Replacements in a minibinder against a Nitrobacter DUF2188 protein

The target is a DUF2188 domain-containing protein from an unclassified Nitrobacter.

Target sequence: MQERNMGLASYEVFEKGRSWIVLHDGKADHEYATKEAAFEAAVGAASVAIREGDEVHISVTGEAGH

Starting binder sequence: GEEEENFSFTVDPKNKPARKAFEILADIVKNPKSKKSAIKIIKQRLALAKGDPELKKIVKPMEKILIKIIKEEKKKKKKQ

Predicted structure:
């Protein structure tokens, strides 16, 4: 039922090694050197999806505290 | 510990206050002119969410991740 969301775009940001990855609907979109760059990219893409009428989900899995 | 770095939120474009809050947040993230100004704007967004529980569920995680990102940027610059 929810596998093919009508107008839902998912962006997942997580750290992989020394890079930050953005997954768009489960597929790696780009790699970024910093969390800020990855989050900016995810939010930027999500804002486009919002303008097109899509619901967006953003998830960020960061480093475990200090 | 239990303060997870995992943040997630969903924005429904039909929820106009949430959409507006998200769009403003996106502008800040895309082109942060000043880290100090970004923190002020985040606090203003949280104030907009005060009377709207749905908006609060969206703005709070956004604020948390932005503040953490800005703090990490400050650490890198404070090496002097």
């Amino acid at each position: 039922m929810q596998e093919r969301n009508m107008g839902l775009a998912s962006y997942e940001v997580f750290e992989k090694g020394r890079s930050w990855i953005v997954l768009h609907d489960g597929k790696a979109d780009h790699e970024y050197a910093t969390k800020e760059a990855a989050f900016e990219a995810a939010v930027g893409a999500a804002s486009v999806a919002i303008r097109e009428g899509d619901e967006v989900h953003i998830s960020v899995t960061g480093e475990a505290g200090h | 510990g239990e303060e997870e770095e995992n943040f997630s939120f969903t924005v429904d474009p039909k929820n106009k206050p949430a959409r507006k809050a998200f769009e403003i947040l996106a502008d800040i993230v895309k082109n942060p002119k000043s880290k100090k100004s970004a923190i002020k704007i985040i606090k203003q967004r949280l104030a907009l969410a005060k009377g709207d529980p749905e908006l609060k569920k969206i703005v709070k995680p956004m604020e948390k991740i932005l503040i953490k990102i800005i703090k990490e940027e400050k650490k890198k610059k404070k090496k002097q």

Every structure and every effect on binding described here comes from computer prediction of the complex, not from measurement.

Step 1. In the starting binder, S8 in strand 1 rests against target S59, and K68 in helix 3 lies near the like-charged target K35. What do S8A and K68R do?

Result: The calculation is essentially indifferent, so the starting design remains the running best. A8 still meets target S59, R68 forms a salt bridge with target E36, and binder F7 gains contact with target F39. A new salt bridge need not improve a design.

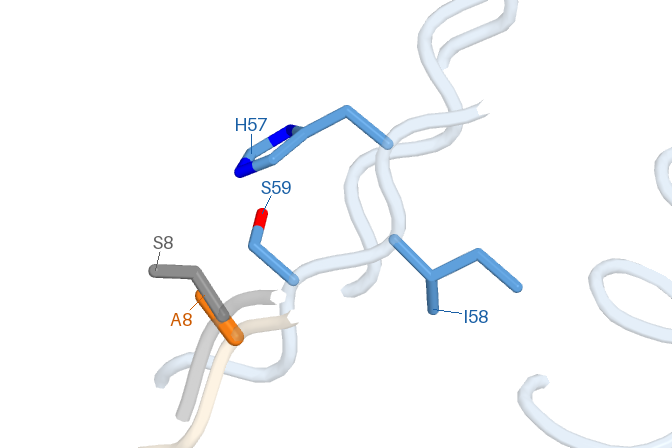
S8A beside target H57, I58 and S59, with the old side chain gray, the new one orange and target residues blue. Throughout, dashed lines are the polar contacts of just the one model drawn; the discussion ignores those that don't recur across predictions.

Step 2. In strand 1, N6 touches target T61, and F7 shares a backbone hydrogen bond with target V60. How do N6T and F7Y fare?

Result: The pair is favored by the calculation and enters the running best. T6 hydrogen-bonds to target T61, Y7 keeps the backbone bond, and binder E4 now also touches target T61. Threonine's new bond and its preference for strands may both help, though neither replacement is tested alone.

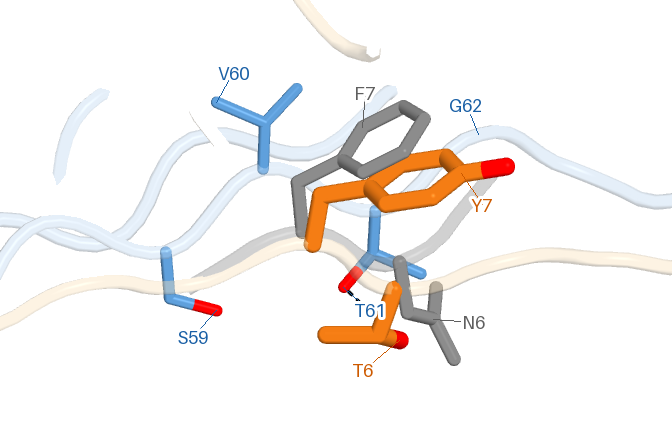
N6T and F7Y alongside target S59, V60, T61 and G62.

Step 3. E5 in strand 1 pairs its backbone with target G62, while A26 in helix 1 only grazes target V43 and S47. What follows from E5R and A26M?

Result: Little changes overall, and neither replacement is kept. M26 settles against target V43 and S47, but R5 loses the backbone bond. Binder F9 gains contact with target F39, while binder P13 loses target I50. The gains and losses may cancel.

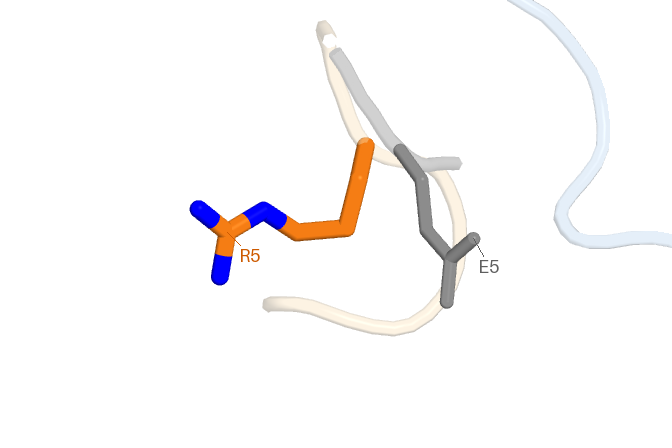
E5R, with no target residue near enough to be drawn.

Step 4. In strand 1, S8 contacts target S59, and T10 touches target E55 and hydrogen-bonds to target H57. V29 in helix 1 lies against target F39 and E40. What happens with S8V, T10I and V29N?

Result: This variant is strongly disfavored and is dropped. It cannot be placed reliably on the target, so its contacts are unknown. Isoleucine lacks threonine's hydroxyl, and asparagine brings a polar amide to a position facing an aromatic ring. Either could be costly, and S8V may contribute.

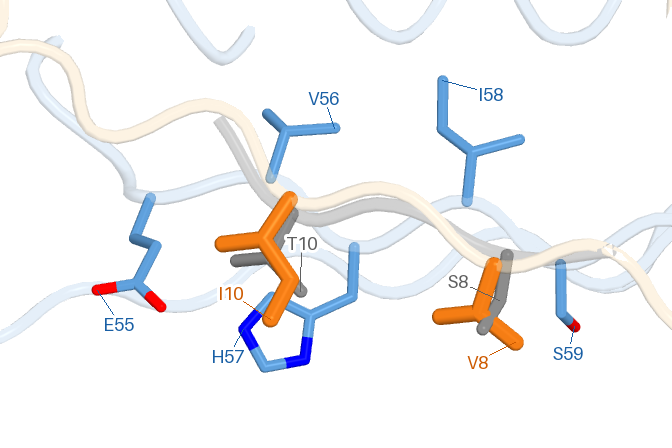
T10I and S8V with target residues E55 through S59.

Step 5. In strand 1, E4 touches target T61, and F9 both lies against target I58 and bonds to its backbone. L25 in helix 1 meets target F39. How does the calculation treat E4D, F9I and L25I?

Result: It disfavors them, and the running best stands. D4 only brushes the target, I9 keeps the backbone bond without the packing, and I25 has no consistent partner. Binder D12 also loses target E55. Each replacement preserves charge or hydrophobicity, which suggests that reach and shape matter too.

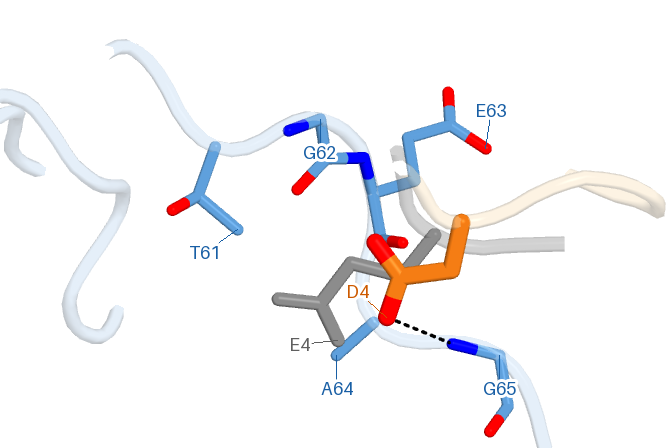
E4D near target residues T61 through G65.

Step 6. E3, in the loop before strand 1, has only marginal contact with target A64. In helix 3, K68 and K76 just reach target K35 and E36, respectively. What is the effect of E3V, K68S and K76R?

Result: The combination is favored and carried forward. V3 makes a backbone hydrogen bond with target A64, S68 hydrogen-bonds to target K35, and R76 skims target T34. Elsewhere, binder E5 meets target A64 and the binder's own K35 forms a salt bridge with target E36, although binder E2 approaches the like-charged target E63. Longer backbone pairing and the removal of a lysine facing a lysine are plausible causes.

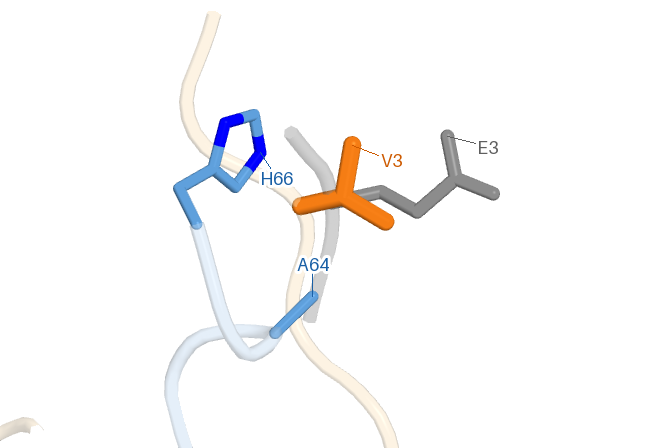
E3V beside target A64 and H66.

Step 7. G1, at the binder's tip, has no lasting target contact. F22 in helix 1 sits against target V43, A46, S47 and I50. What do G1Q and F22D bring?

Result: The calculation strongly disfavors the pair and finds no dependable bound arrangement, so both are discarded. F22D is the likelier cause, since it trades a large ring for a small charged group that is costly to bury against a mostly nonpolar helix face.

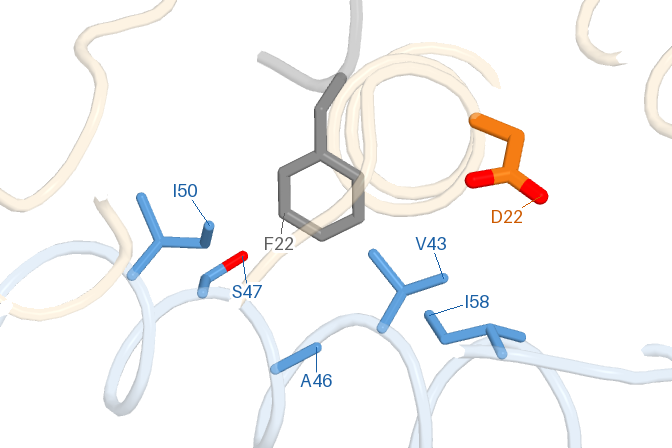
F22D laid onto the earlier design's pose, with target V43, A46, S47, I50 and I58.

Step 8. In strand 1 of the running best, E4 touches target G62, while E5 bonds to that residue's backbone and contacts target A64. How do E4L and E5I compare?

Result: They are favored together and join the running best. L4 spreads across target T61, G62 and E63, and I5 preserves the contacts that E5 made. Broader packing may explain the gain, along with less negative charge near target E63.

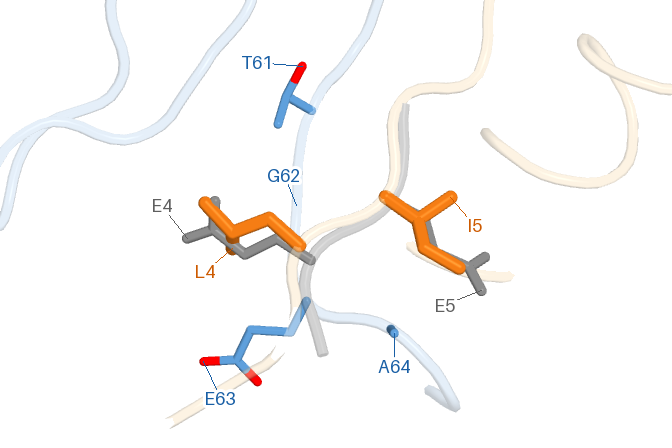
E5I and E4L alongside target T61, G62, E63 and A64.

Step 9. T10 in strand 1 engages target E55 and H57, binder K35 in helix 2 pairs with target E36, and I65 in helix 3 contacts target F39 and V60. What comes of T10S, K35R and I65F?

Result: Conservative as they look, the three are heavily disfavored as a set, and none is kept. The modelled complex is too uncertain to show why. Serine lacks threonine's methyl group, arginine changes the geometry of the charge, and phenylalanine may crowd a space that fits isoleucine.

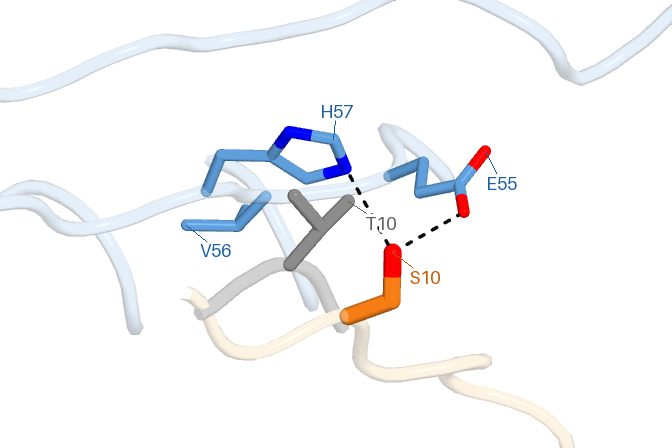
T10S with target E55, V56 and H57.

Step 10. Along strand 1, L4 covers target T61 through E63, I5 engages target G62 and A64, and T6 hydrogen-bonds to target T61. What happens when L4E, I5E and T6N restore the starting residues?

Result: The reversal is disfavored, so L4, I5 and T6 stay. E4 scarcely reaches target E63, E5 retains only its backbone bond, and N6 touches target T61 without a hydrogen bond. Binder V3 also loses its bond to target A64, suggesting that these side chains help hold the neighboring backbone in place.

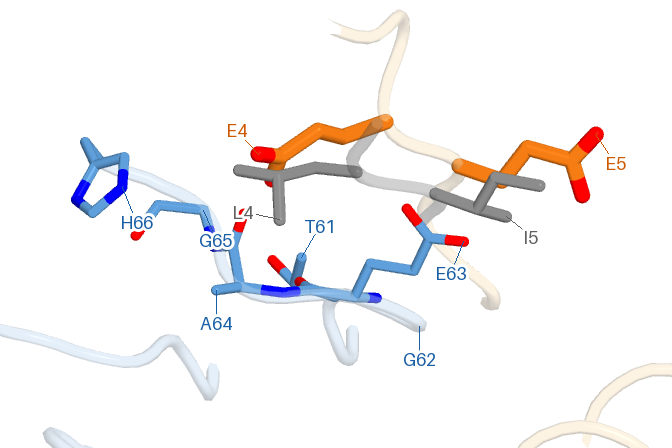
I5E and L4E beside target residues T61 through H66.

Step 11. Binder T10 contacts target E55 and H57, and binder K35 has its salt bridge to target E36. E72 in helix 3 leans on target K35. How do T10Y, K35N and E72L fare?

Result: They are strongly disfavored, with no trustworthy placement, and the running best is unchanged. Tyrosine may fit poorly in threonine's place, and asparagine cannot form a salt bridge. Binder positions 10 and 35 again change together, so their effects cannot be separated.

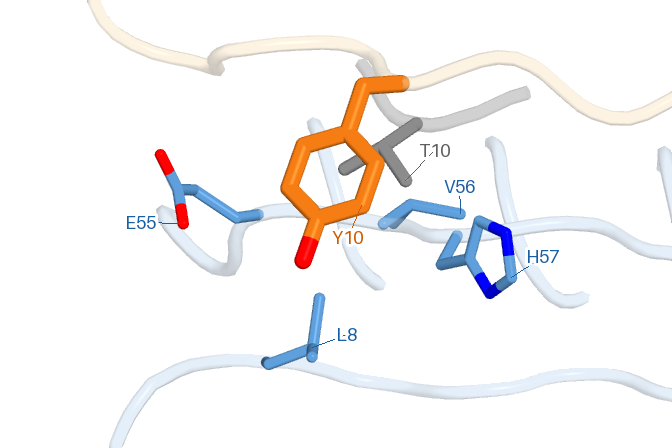
T10Y with target L8, E55, V56 and H57.

Step 12. Loop residue V3 bonds to the backbone of target A64, and binder E72 touches target K35. F22 in helix 1 nestles among target V43, A46, S47, I50 and I58. What do V3M, F22Q and E72Q do?

Result: The variant is disfavored by a wide margin and set aside, with its position on the target unresolved. Glutamine is neutral, so if position 22 is responsible both here and in step 7, losing the hydrophobic ring is harmful even without an added charge.

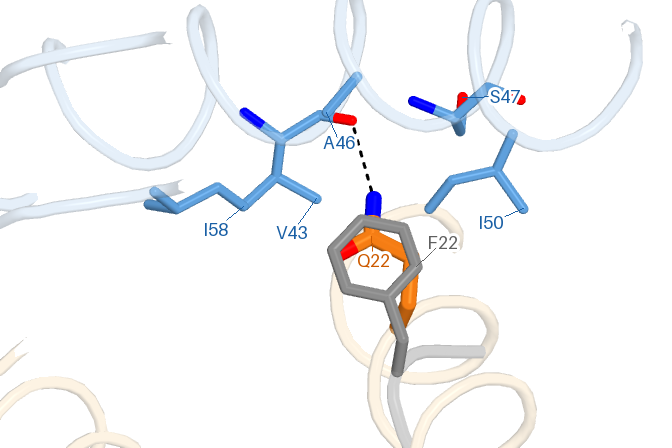
F22Q with target V43, A46, S47, I50 and I58.

Step 13. Loop residue E2 lies against the like-charged target E63, and S37 in helix 2 has no regular target partner. In helix 3, E72 contacts target K35, and K75 grazes target E63 and H66. What follows from E2P, S37E, E72S and K75R?

Result: The calculation favors this set, which becomes part of the running best. P2 keeps the contact with target E63, and R75 rests against target H66. E37 stays off the interface, and S72 only brushes target K35 and H66. Relief of repulsion at position 2 and the arginine's contact are reasonable explanations.

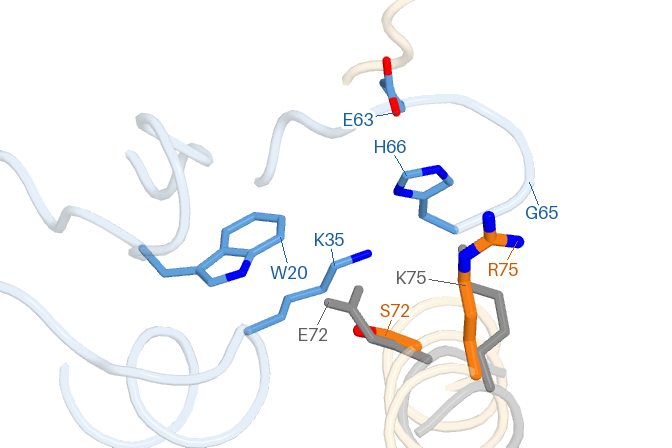
E72S and K75R near target W20, K35, E63, G65 and H66.

Step 14. Binder V3 and I5 bond to the backbones of target A64 and G62, respectively, and both touch target A64. In helix 3, S72 skims target K35 and H66, and E73 sits near the like-charged target E36. What is the effect of V3P, I5V, S72Y and E73N?

Result: The outcome is about even, and the running best is retained. P3 and V5 preserve the backbone bonds. Y72 hydrogen-bonds to target W20 and lies against target W20, T34 and K35, while N73 hydrogen-bonds to target E36. The contacts do not explain why these additions bring no gain.

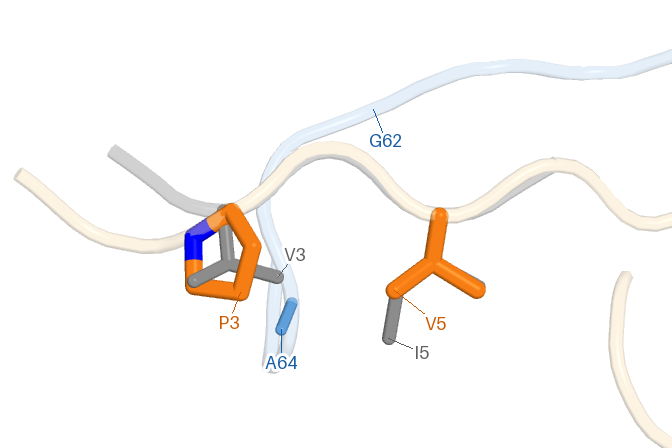
I5V and V3P beside target G62 and A64.

Step 15. P61, I70 and K74 all lie in the binder's helix 3, without persistent target contacts. How does the calculation treat P61Q, I70V and K74E?

Result: It favors the trio, and all are kept, although none of the new residues steadily touches the target. Binder S72 now meets target K35 and bonds to the backbone of target H66, and binder R75 also hydrogen-bonds to that histidine. Binder V11 loses its packing against target V56. The benefit is presumably indirect, perhaps because removing a proline lets helix 3 settle differently.

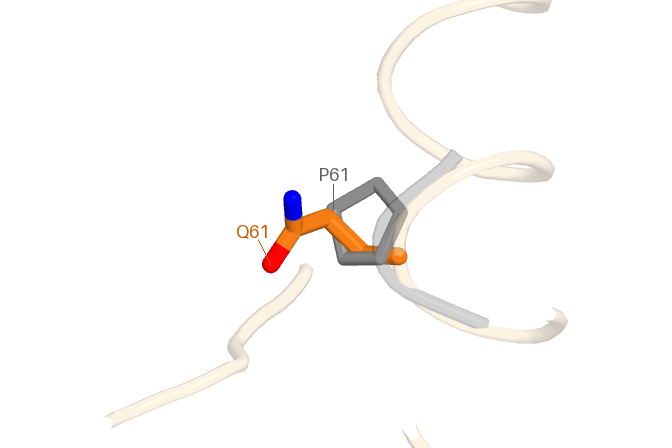
P61Q, with no target residue close enough to appear.

Step 16. R19 in helix 1 rests on target I50, and S68 in helix 3 hydrogen-bonds to target K35. What comes of R19Q and S68D?

Result: The pair is disfavored and is not adopted. Q19 still touches target I50, while D68 forms a salt bridge with target K35, contacts target A64 and bonds to the backbone of target G65. Binder V11, A26 and M62 gain contacts too. However, binder I5, F22 and L25 lose their packing against target A64, I50 and F39, respectively. Those losses, or the cost of partly burying an aspartate, may outweigh the gains.

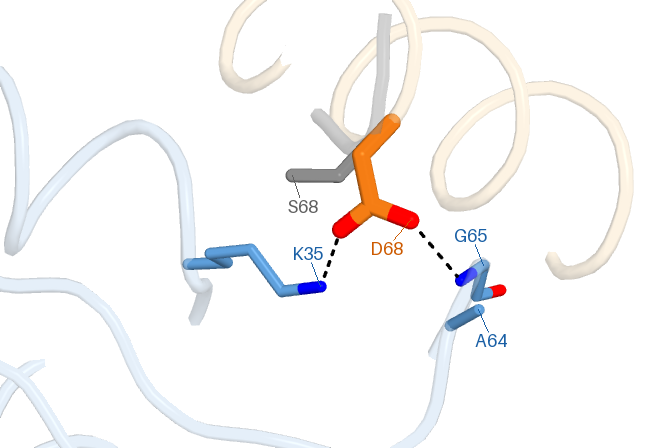
S68D beside target K35, A64 and G65.

The overall best is the design from step 15, which the calculation strongly favors over the start. It carries E2P, E3V, E4L, E5I, N6T, F7Y, S37E, P61Q, K68S, I70V, E72S, K74E, K75R and K76R.

Final binder sequence: GPVLITYSFTVDPKNKPARKAFEILADIVKNPKSKKEAIKIIKQRLALAKGDPELKKIVKQMEKILISIVKSEERRKKKQ

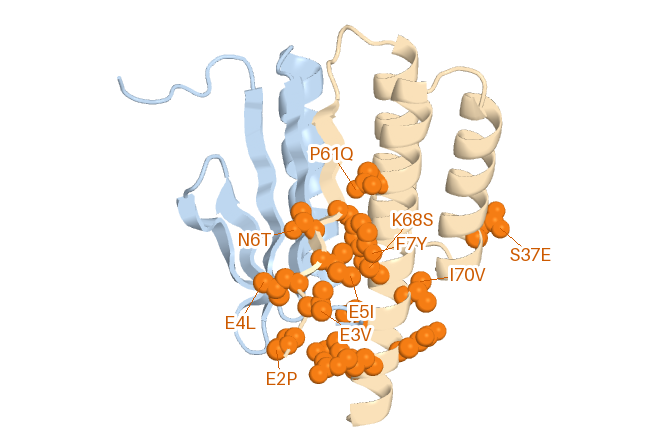
The whole final complex, with the target pale blue, the binder pale orange and side chains that differ from the start shown as orange spheres.

Against this target, the predictions favor a binder strand whose positions 5, 7, 9 and 11 pair with the backbones of target G62, V60, I58 and V56. They prefer nonpolar residues to a run of glutamates at binder positions 2 to 5, near target E63 and A64. Threonine appears to suit positions 6 and 10, where it hydrogen-bonds to target T61 and H57.

Beside the strand, the favored designs supply hydrophobic side chains of fitting shape: F9 on target I58, F22 on the patch around target V43, A46 and I50, and L25, V29, I65 and I69 around target F39. At the polar edge, they place binder K35 against target E36, small serines at 68 and 72 by target K35, and arginines at 75 and 76 by target H66 and T34.

The predictions argue against polar residues at binder position 22 and suggest caution in replacing binder F9, T10, L25, V29, K35 or I65, although all of this evidence comes from grouped replacements. They also give no consistent reward for extra salt bridges or hydrogen bonds, so new polar contacts are best sought where the existing packing can stay intact.